The target is a VOC family protein from Lentisphaerota, and the binder is a 73-residue minibinder.

Target sequence: MSATMTKGFHHVAMKVADLDKSIAFYAAIGMPVTAAWGEGDGRAVMIDCGNGNSLELFAGGAAGEKPVGFVTHFAFRVADTAACLKAAVAAGAVVTTDVKTLTIPSKPKEIPVCLAFCKGPDGEIIEFFQEL

Starting binder sequence: GKLTVLISAEELAMQIDAAREMKKAGNKRPYVAAVKVEEDGKKRTMYLTISFDEDGKPILKLRDLDELIKALQ

Co-folded model of the target and the binder:
Amino acid sequence: MSATMTKGFHHVAMKVADLDKSIAFYAAIGMPVTAAWGEGDGRAVMIDCGNGNSLELFAGGAAGEKPVGFVTHFAFRVADTAACLKAAVAAGAVVTTDVKTLTIPSKPKEIPVCLAFCKGPDGEIIEFFQEL
Amino acid sequence: GKLTVLISAEELAMQIDAAREMKKAGNKRPYVAAVKVEEDGKKRTMYLTISFDEDGKPILKLRDLDELIKALQ
Repeated sequence: MSATMTKGFHHVAMKVADLDKSIAFYAAIGMPVTAAWGEGDGRAVMIDCGNGNSLELFAGGAAGEKPVGFVTHFAFRVADTAACLKAAVAAGAVVTTDVKTLTIPSKPKEIPVCLAFCKGPDGEIIEFFQEL
Repeated sequence: GKLTVLISAEELAMQIDAAREMKKAGNKRPYVAAVKVEEDGKKRTMYLTISFDEDGKPILKLRDLDELIKALQ
């Protein structure tokens, strides 16, 4: 058991242009809204990403697709990459890397994976990461 | 007034297919799609939850955000 002073990752926050669209998008790929607060452009929600990790979304974001920033993407552990990508596309995602099985040639241990990438409603880059 | 759900048959079929694939993959929660509804000439967003009965027939329910949060617990 790790003896770190932190108890794990909790959440990352994003400001999105259409909060209701984002709520449905993430719910469609298996990440449901669990809490909501605020009003108007101050609306916010917590999205359950599994294992106690969350995505926090705020309304009032700028319209349109946002460029890739310092944080290049978010990766979510999934049990079935193809199913998640299909659900993401049905919810409006744009595929950027189709389902792909490969072994990452990392040290000290290789990582066999099935992965895919897509763009979410605001252009955020999402990776589905299924360790094999 | 009457609520009209603004979704094409083609888009609805895509959403049901995606819901079926997520259920096959082990998703225990209802699948969710954001839909526009029109009531008294005004449009707003609601949430369509999709689940399946024991015969595999889709069950569709329309929810606001508070109802959605409760349904996904």

Every structure and every outcome described here was computed; none was measured, so whether any of these designs really binds is unknown.

The first variant carried three mutations in the starting design, which served as the baseline: A25→H in helix 1, Y47→V in strand 3 and I69→V in helix 2. It was disfavored by the calculation. In the baseline, A25 sat against target D80, Y47 hydrogen-bonded to target D20 while covering I23 and A24, and I69 lay over target V33, T34 and A35. The variant could not be placed with confidence, so its new contacts are unknown. Y47→V gave up both a ring and a hydroxyl, a plausible contributor, but the three changes were not separated. The baseline stayed.

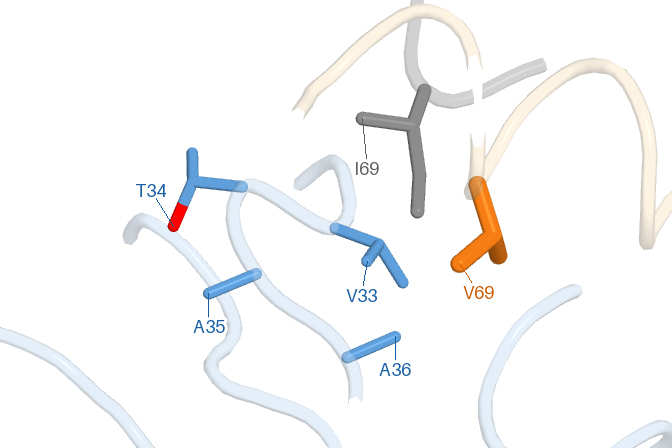
Binder mutation I69→V, with the old side chain in gray, the new one in orange and target residues V33, T34, A35 and A36 in blue. Only one of the repeated predictions is pictured each time, with dashes for its possible hydrogen bonds; a bond that most other predictions lack is treated as absent in the text.

The next variant changed one residue in strand 3, T45→K. The calculation neither favored nor disfavored it, and the baseline was kept. T45 had rested against target D20. K45 kept that contact and added a salt bridge with target D18, as expected of a positive side chain near acidic residues. The new pairing brought no predicted gain, perhaps because a charge gives up contact with water to form it.

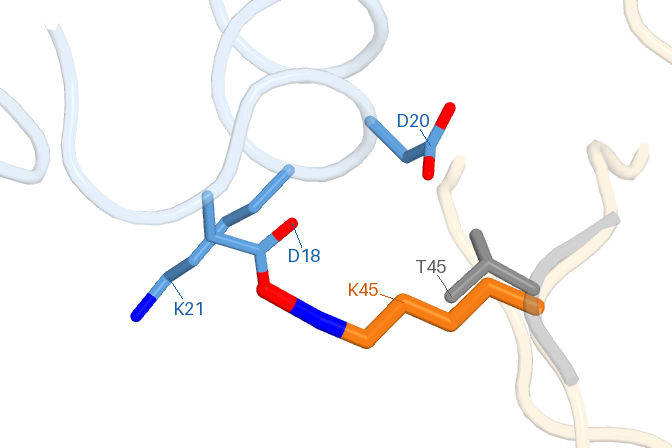
Binder mutation T45→K beside target residues D18, D20 and K21.

In helix 1, M14→E was tested alone. This variant was favored by the calculation and became the new baseline. The contacts do not explain why: M14 had only grazed target A90, and E14 made no lasting contact with the target at all. What can be said is that a greasy side chain with little to cover was exchanged for a charged one at no predicted cost.

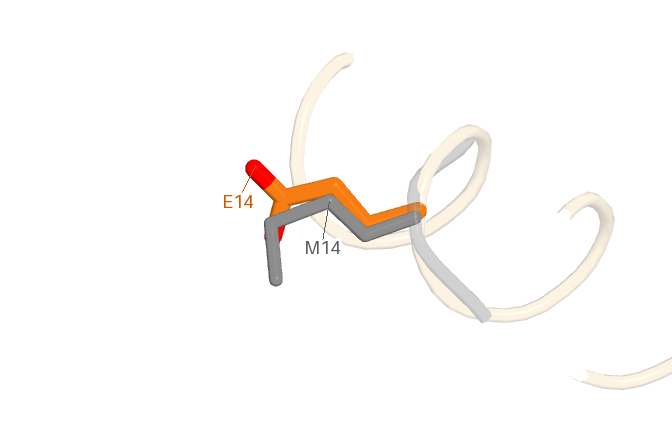
Binder mutation M14→E, with the old binder laid onto the new pose and no target residue close enough to be drawn.

Another single mutation, Y31→M, fell in strand 2. It was disfavored by the calculation, so Y31 remained in the baseline. Y31 had covered target A28; M31 still did, and reached target A90 as well. Elsewhere the exchange was mixed: M22 lost its contact with target A28, while L65 let go of A36 and picked up I23. These small shifts do not settle why the variant fell behind.

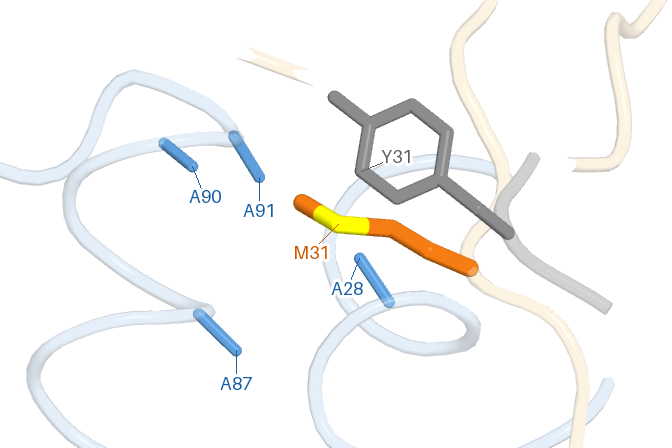
Binder mutation Y31→M near target residues A28, A87, A90 and A91.

Two mutations came next, A25→V in helix 1 and L72→Y at the end of helix 2. Together they were disfavored by the calculation, and neither was carried forward. Yet the contacts had grown: V25 touched target D80 as well as A83, Y72 touched V33 as well as P32, and L65 gained I23. More contact did not mean a better prediction, and the contacts offer no reason for the loss.

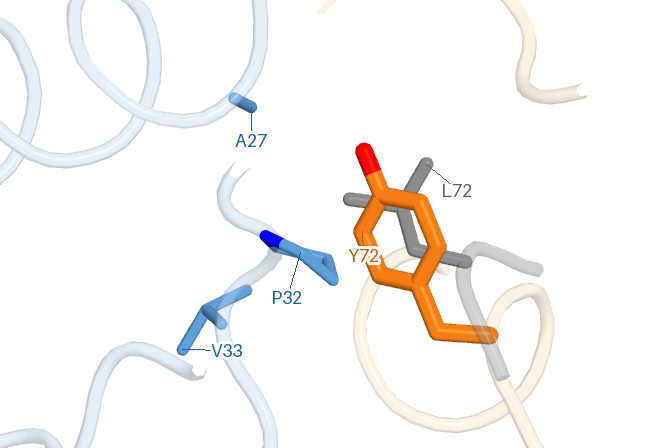
Binder mutation L72→Y against target residues A27, P32 and V33.

V32→L in strand 2 was then paired with L65→R in helix 2. The pair was strongly disfavored by the calculation, and the baseline was unchanged. V32 had filled the space over target A24 and A27, and L65 had packed against target V33 and A36. The complex no longer had a dependable predicted arrangement. Placing a positive charge against nonpolar V33 and A36 is a likely problem, though V32→L may have contributed.

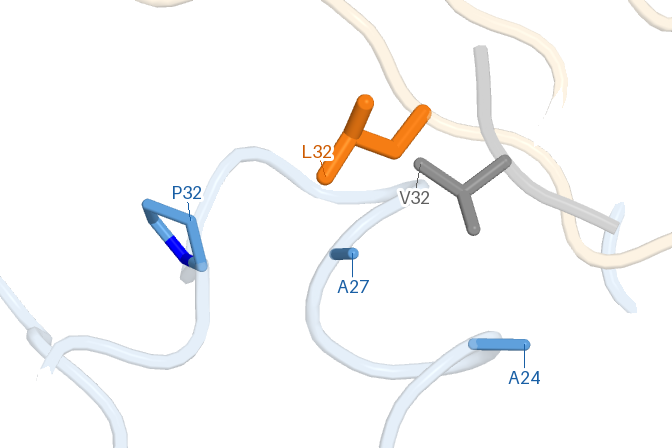
Binder mutation V32→L near target residues A24, A27 and P32.

A further variant combined A25→M, I69→F and Q73→T, the last at the binder's C-terminus. It, too, was strongly disfavored, and the baseline held. Q73 had made no steady contact with the target, whereas A25 had touched A83 and I69 had covered V33, T34 and A35. No trustworthy pose emerged. Both M25 and F69 are bulkier than the residues they replaced, so crowding is a reasonable suspicion, but not a demonstrated cause.

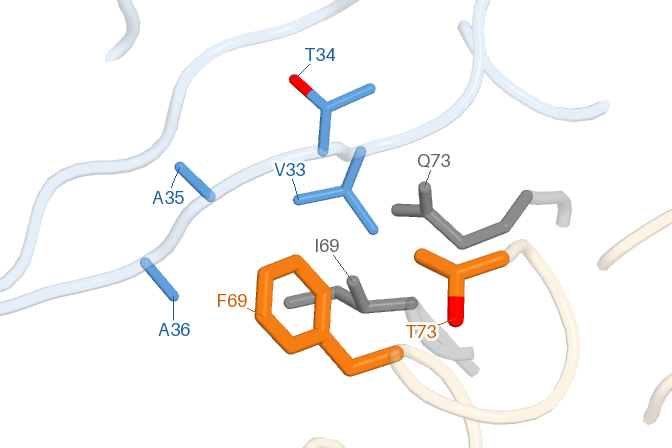
Binder mutations I69→F and Q73→T, with target residues V33, T34, A35 and A36.

Three leucines of helix 2 were shortened at once: L65→V, L68→A and L72→V. The calculation strongly disfavored this variant, and all three leucines stayed. They had covered target V33 and A36, V33, and P32, respectively. With the smaller side chains, the binder's position became uncertain. The likely reason is lost nonpolar surface, though the variant cannot show which leucine mattered most.

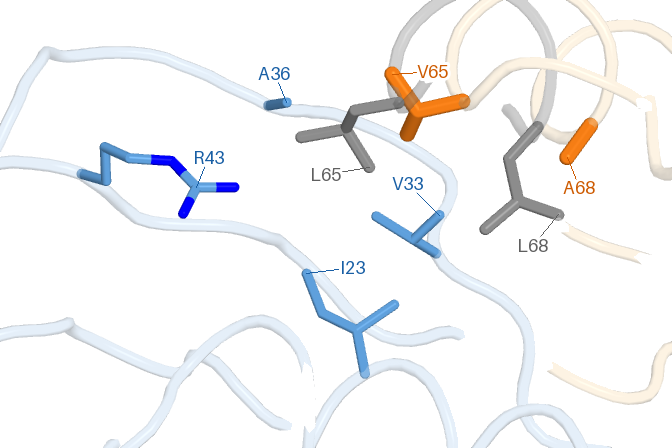
Binder mutations L65→V and L68→A facing target residues I23, V33, A36 and R43.

Q15→L, in helix 1, was tried on its own. It was neither favored nor disfavored by the calculation, and Q15 was retained. Neither side chain made a steady contact with the target in this comparison, which fits the flat result. The only recorded difference was elsewhere, where M22 lost its contact with target A28.

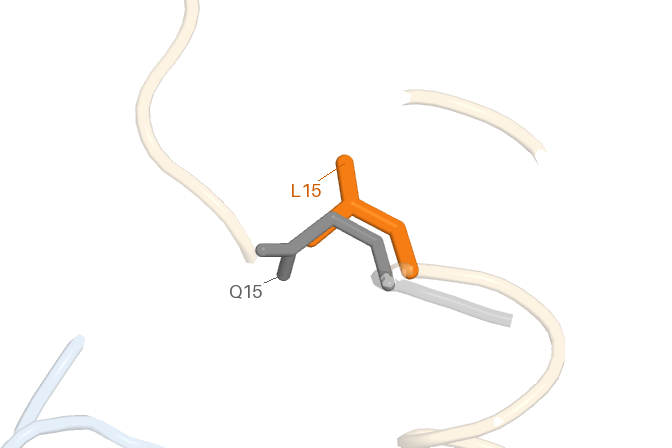
Binder mutation Q15→L, with no target residue close enough to be drawn.

The next variant joined Y31→F, Y47→F and L65→R. It was strongly disfavored by the calculation, leaving the baseline in place. Each tyrosine lost only its hydroxyl, which at position 47 had accompanied a hydrogen bond to target D20. L65→R was the more drastic exchange, setting a charge against target V33 and A36, and is the likelier source of trouble. The pose was too uncertain to confirm this.

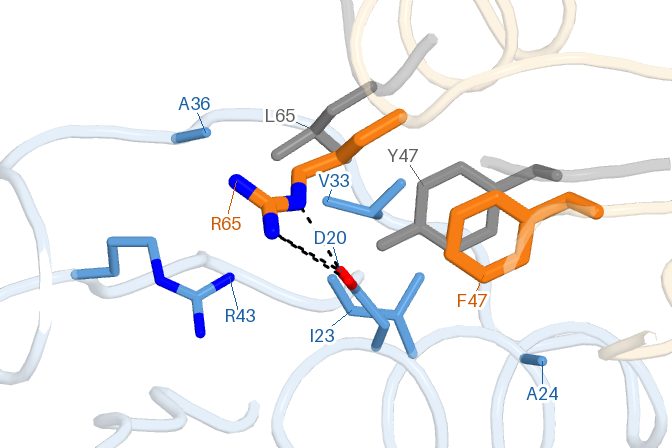
Binder mutations Y47→F and L65→R near target residues D20, I23, A24, V33, A36 and R43.

M22→R in helix 1, R29→Q in the following loop and L72→T in helix 2 were combined next. The variant was disfavored by the calculation and was not adopted. R22 kept M22's contacts with target A28 and A87 and added hydrogen bonds to the backbone of A27 and A28. T72 stayed on P32 and hydrogen-bonded to the backbone of V33, and I69 gained A36. Q29, however, only brushed G30 and P32, where R29 had packed on P32. The added hydrogen bonds evidently did not compensate, perhaps because two nonpolar side chains had become polar.

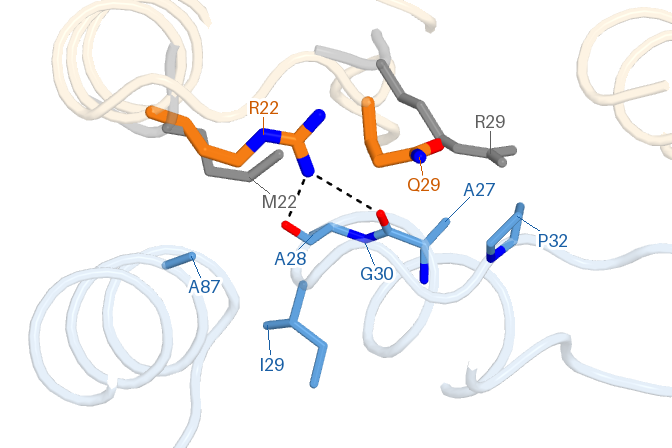
Binder mutations M22→R and R29→Q around target residues A27, A28, I29, G30, P32 and A87.

A34→Y in strand 2 was tested with L65→N in helix 2. Together they were strongly disfavored by the calculation, and the baseline remained. Small A34 had sat against target D20, while L65 had covered V33 and A36. No reliable arrangement was predicted afterwards. A polar amide is a poor match for nonpolar V33 and A36, but the large ring at position 34 could equally have interfered.

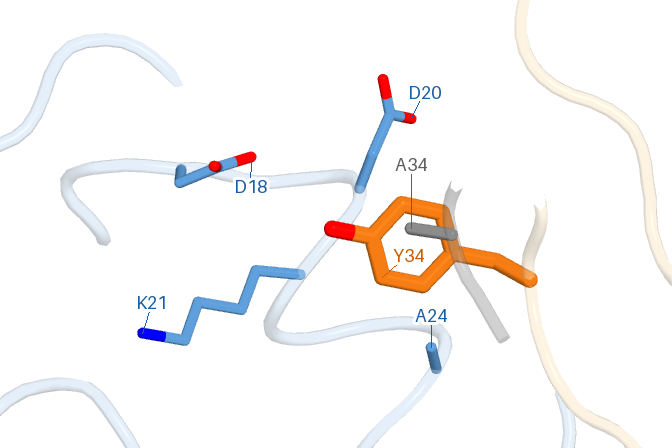
Binder mutation A34→Y beside target residues D18, D20, K21 and A24.

Q15→L, Y31→M and Y47→F were then brought together. This variant was strongly favored by the calculation, and all three mutations entered the new baseline. L15 now packed on target A90, M31 stayed on A28, and F47 gave up the hydrogen bond to D20 but kept its place over D20 and I23 and added A24. The salt bridge to target K86 passed from E21 to D17, A18 reached K86, and M22 exchanged A28 for A83. Alone, Q15→L had been neutral and Y31→M unfavorable, so the gain came either from Y47→F or from the combination. A ring without a hydroxyl suits I23 and A24, which may be part of the answer.

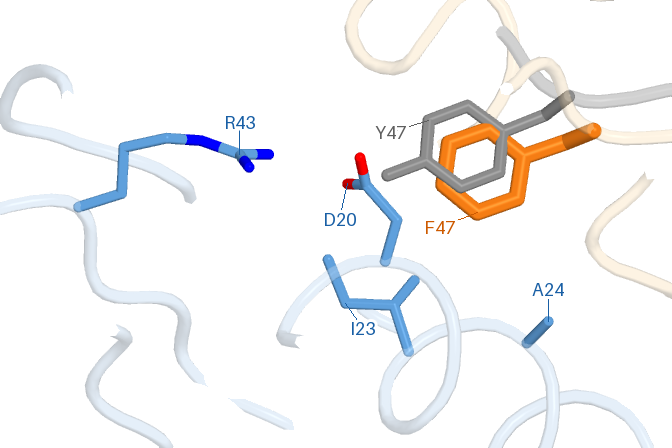
Binder mutation Y47→F over target residues D20, I23, A24 and R43.

Helix 2 was altered again with L68→Y and L72→E. The pair was strongly disfavored by the calculation, and both leucines were kept. L68 had packed on target V33 and L72 on P32. Neither new side chain had a confident position. A negative charge at 72 would face a nonpolar surface, a plausible fault, but the effect of Y68 was not separated from it.

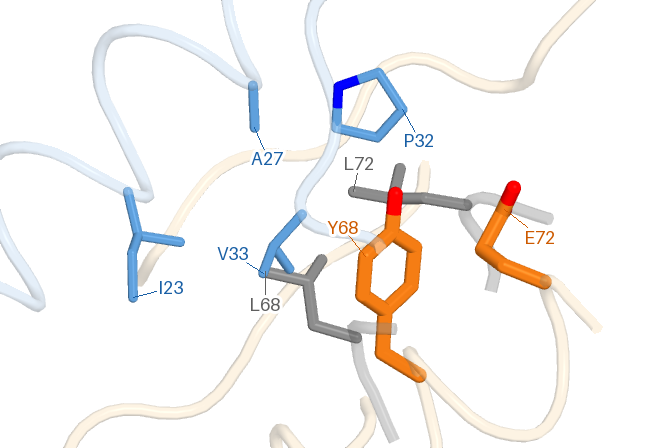
Binder mutations L68→Y and L72→E near target residues I23, A27, P32 and V33.

The following variant carried D17→I and E21→H in helix 1 and V32→P in strand 2. It was strongly disfavored by the calculation, so the baseline did not change. I17 lost the salt bridge with target K86 and touched nothing steadily; H21 still lay against K86; P32 kept target A27 but lost A24. L15 also lost A90, and A18 lost K86. Removing the negative charge opposite K86 probably hurt, though it was not tested alone.

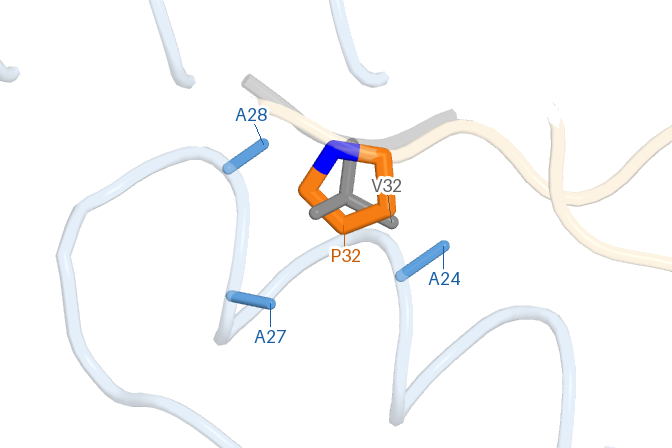
Binder mutation V32→P near target residues A24, A27 and A28.

E11→K in helix 1 and D66→A in helix 2 were tried together. The calculation favored them, and both were carried forward. E11 had made no steady contact, while K11 hydrogen-bonded to the backbone of target A90. E14 also came to rest on A90. Position 66 touched nothing before or after. The new hydrogen bond is the visible gain, but D66→A cannot be ruled out as a contributor.

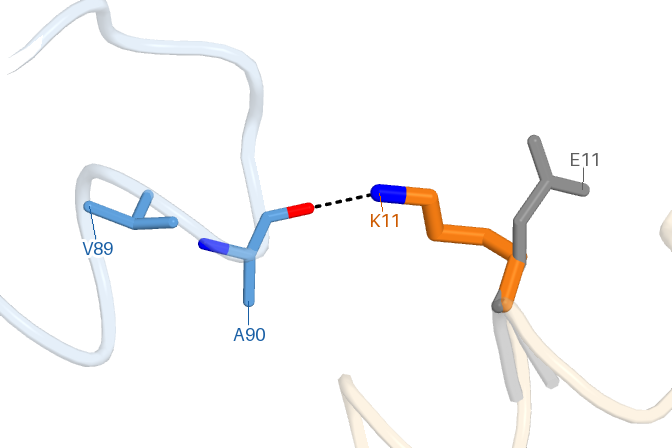
Binder mutation E11→K beside target residues V89 and A90.

That variant was the overall best, strongly favored over the starting design, from which it differs by E11→K, M14→E, Q15→L, Y31→M, Y47→F and D66→A.

Final binder sequence: GKLTVLISAEKLAELIDAAREMKKAGNKRPMVAAVKVEEDGKKRTMFLTISFDEDGKPILKLRDLAELIKALQ

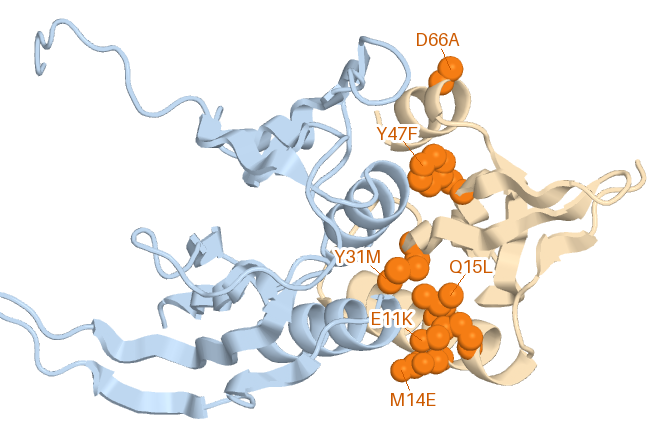
The whole final complex, with the target in pale blue, the binder in pale orange and the side chains that differ from the start as orange spheres.

What the predictions favor for this target is a mostly nonpolar binder surface with a few well-placed charges. In helix 2, L65, L68, I69 and L72 cover target I23, P32, V33, T34, A35 and A36. Every variant that altered any of them lost, whether the replacement was smaller, larger, polar or charged, although always alongside other changes. Keeping these side chains is the safer choice. Binder V32 suits target A24 and A27, and small A25 suits the space near D80; replacements at both appeared only in losing combinations. At 47, an aromatic ring without a hydroxyl was accepted over D20, I23 and A24 in the best background, while valine appeared only in a losing variant. M31 depended on context, failing alone but succeeding with L15 and F47.

In helix 1, M22 should probably stay nonpolar, and an acidic residue at 17 suits target K86. Near A90, K11 and L15 make useful predicted contacts, and E14 was favored by itself. The main things to avoid are charged or polar side chains against V33 and A36, and the assumption that an extra hydrogen bond or salt bridge must help: K45, R22 and T72 each gained one without any predicted improvement.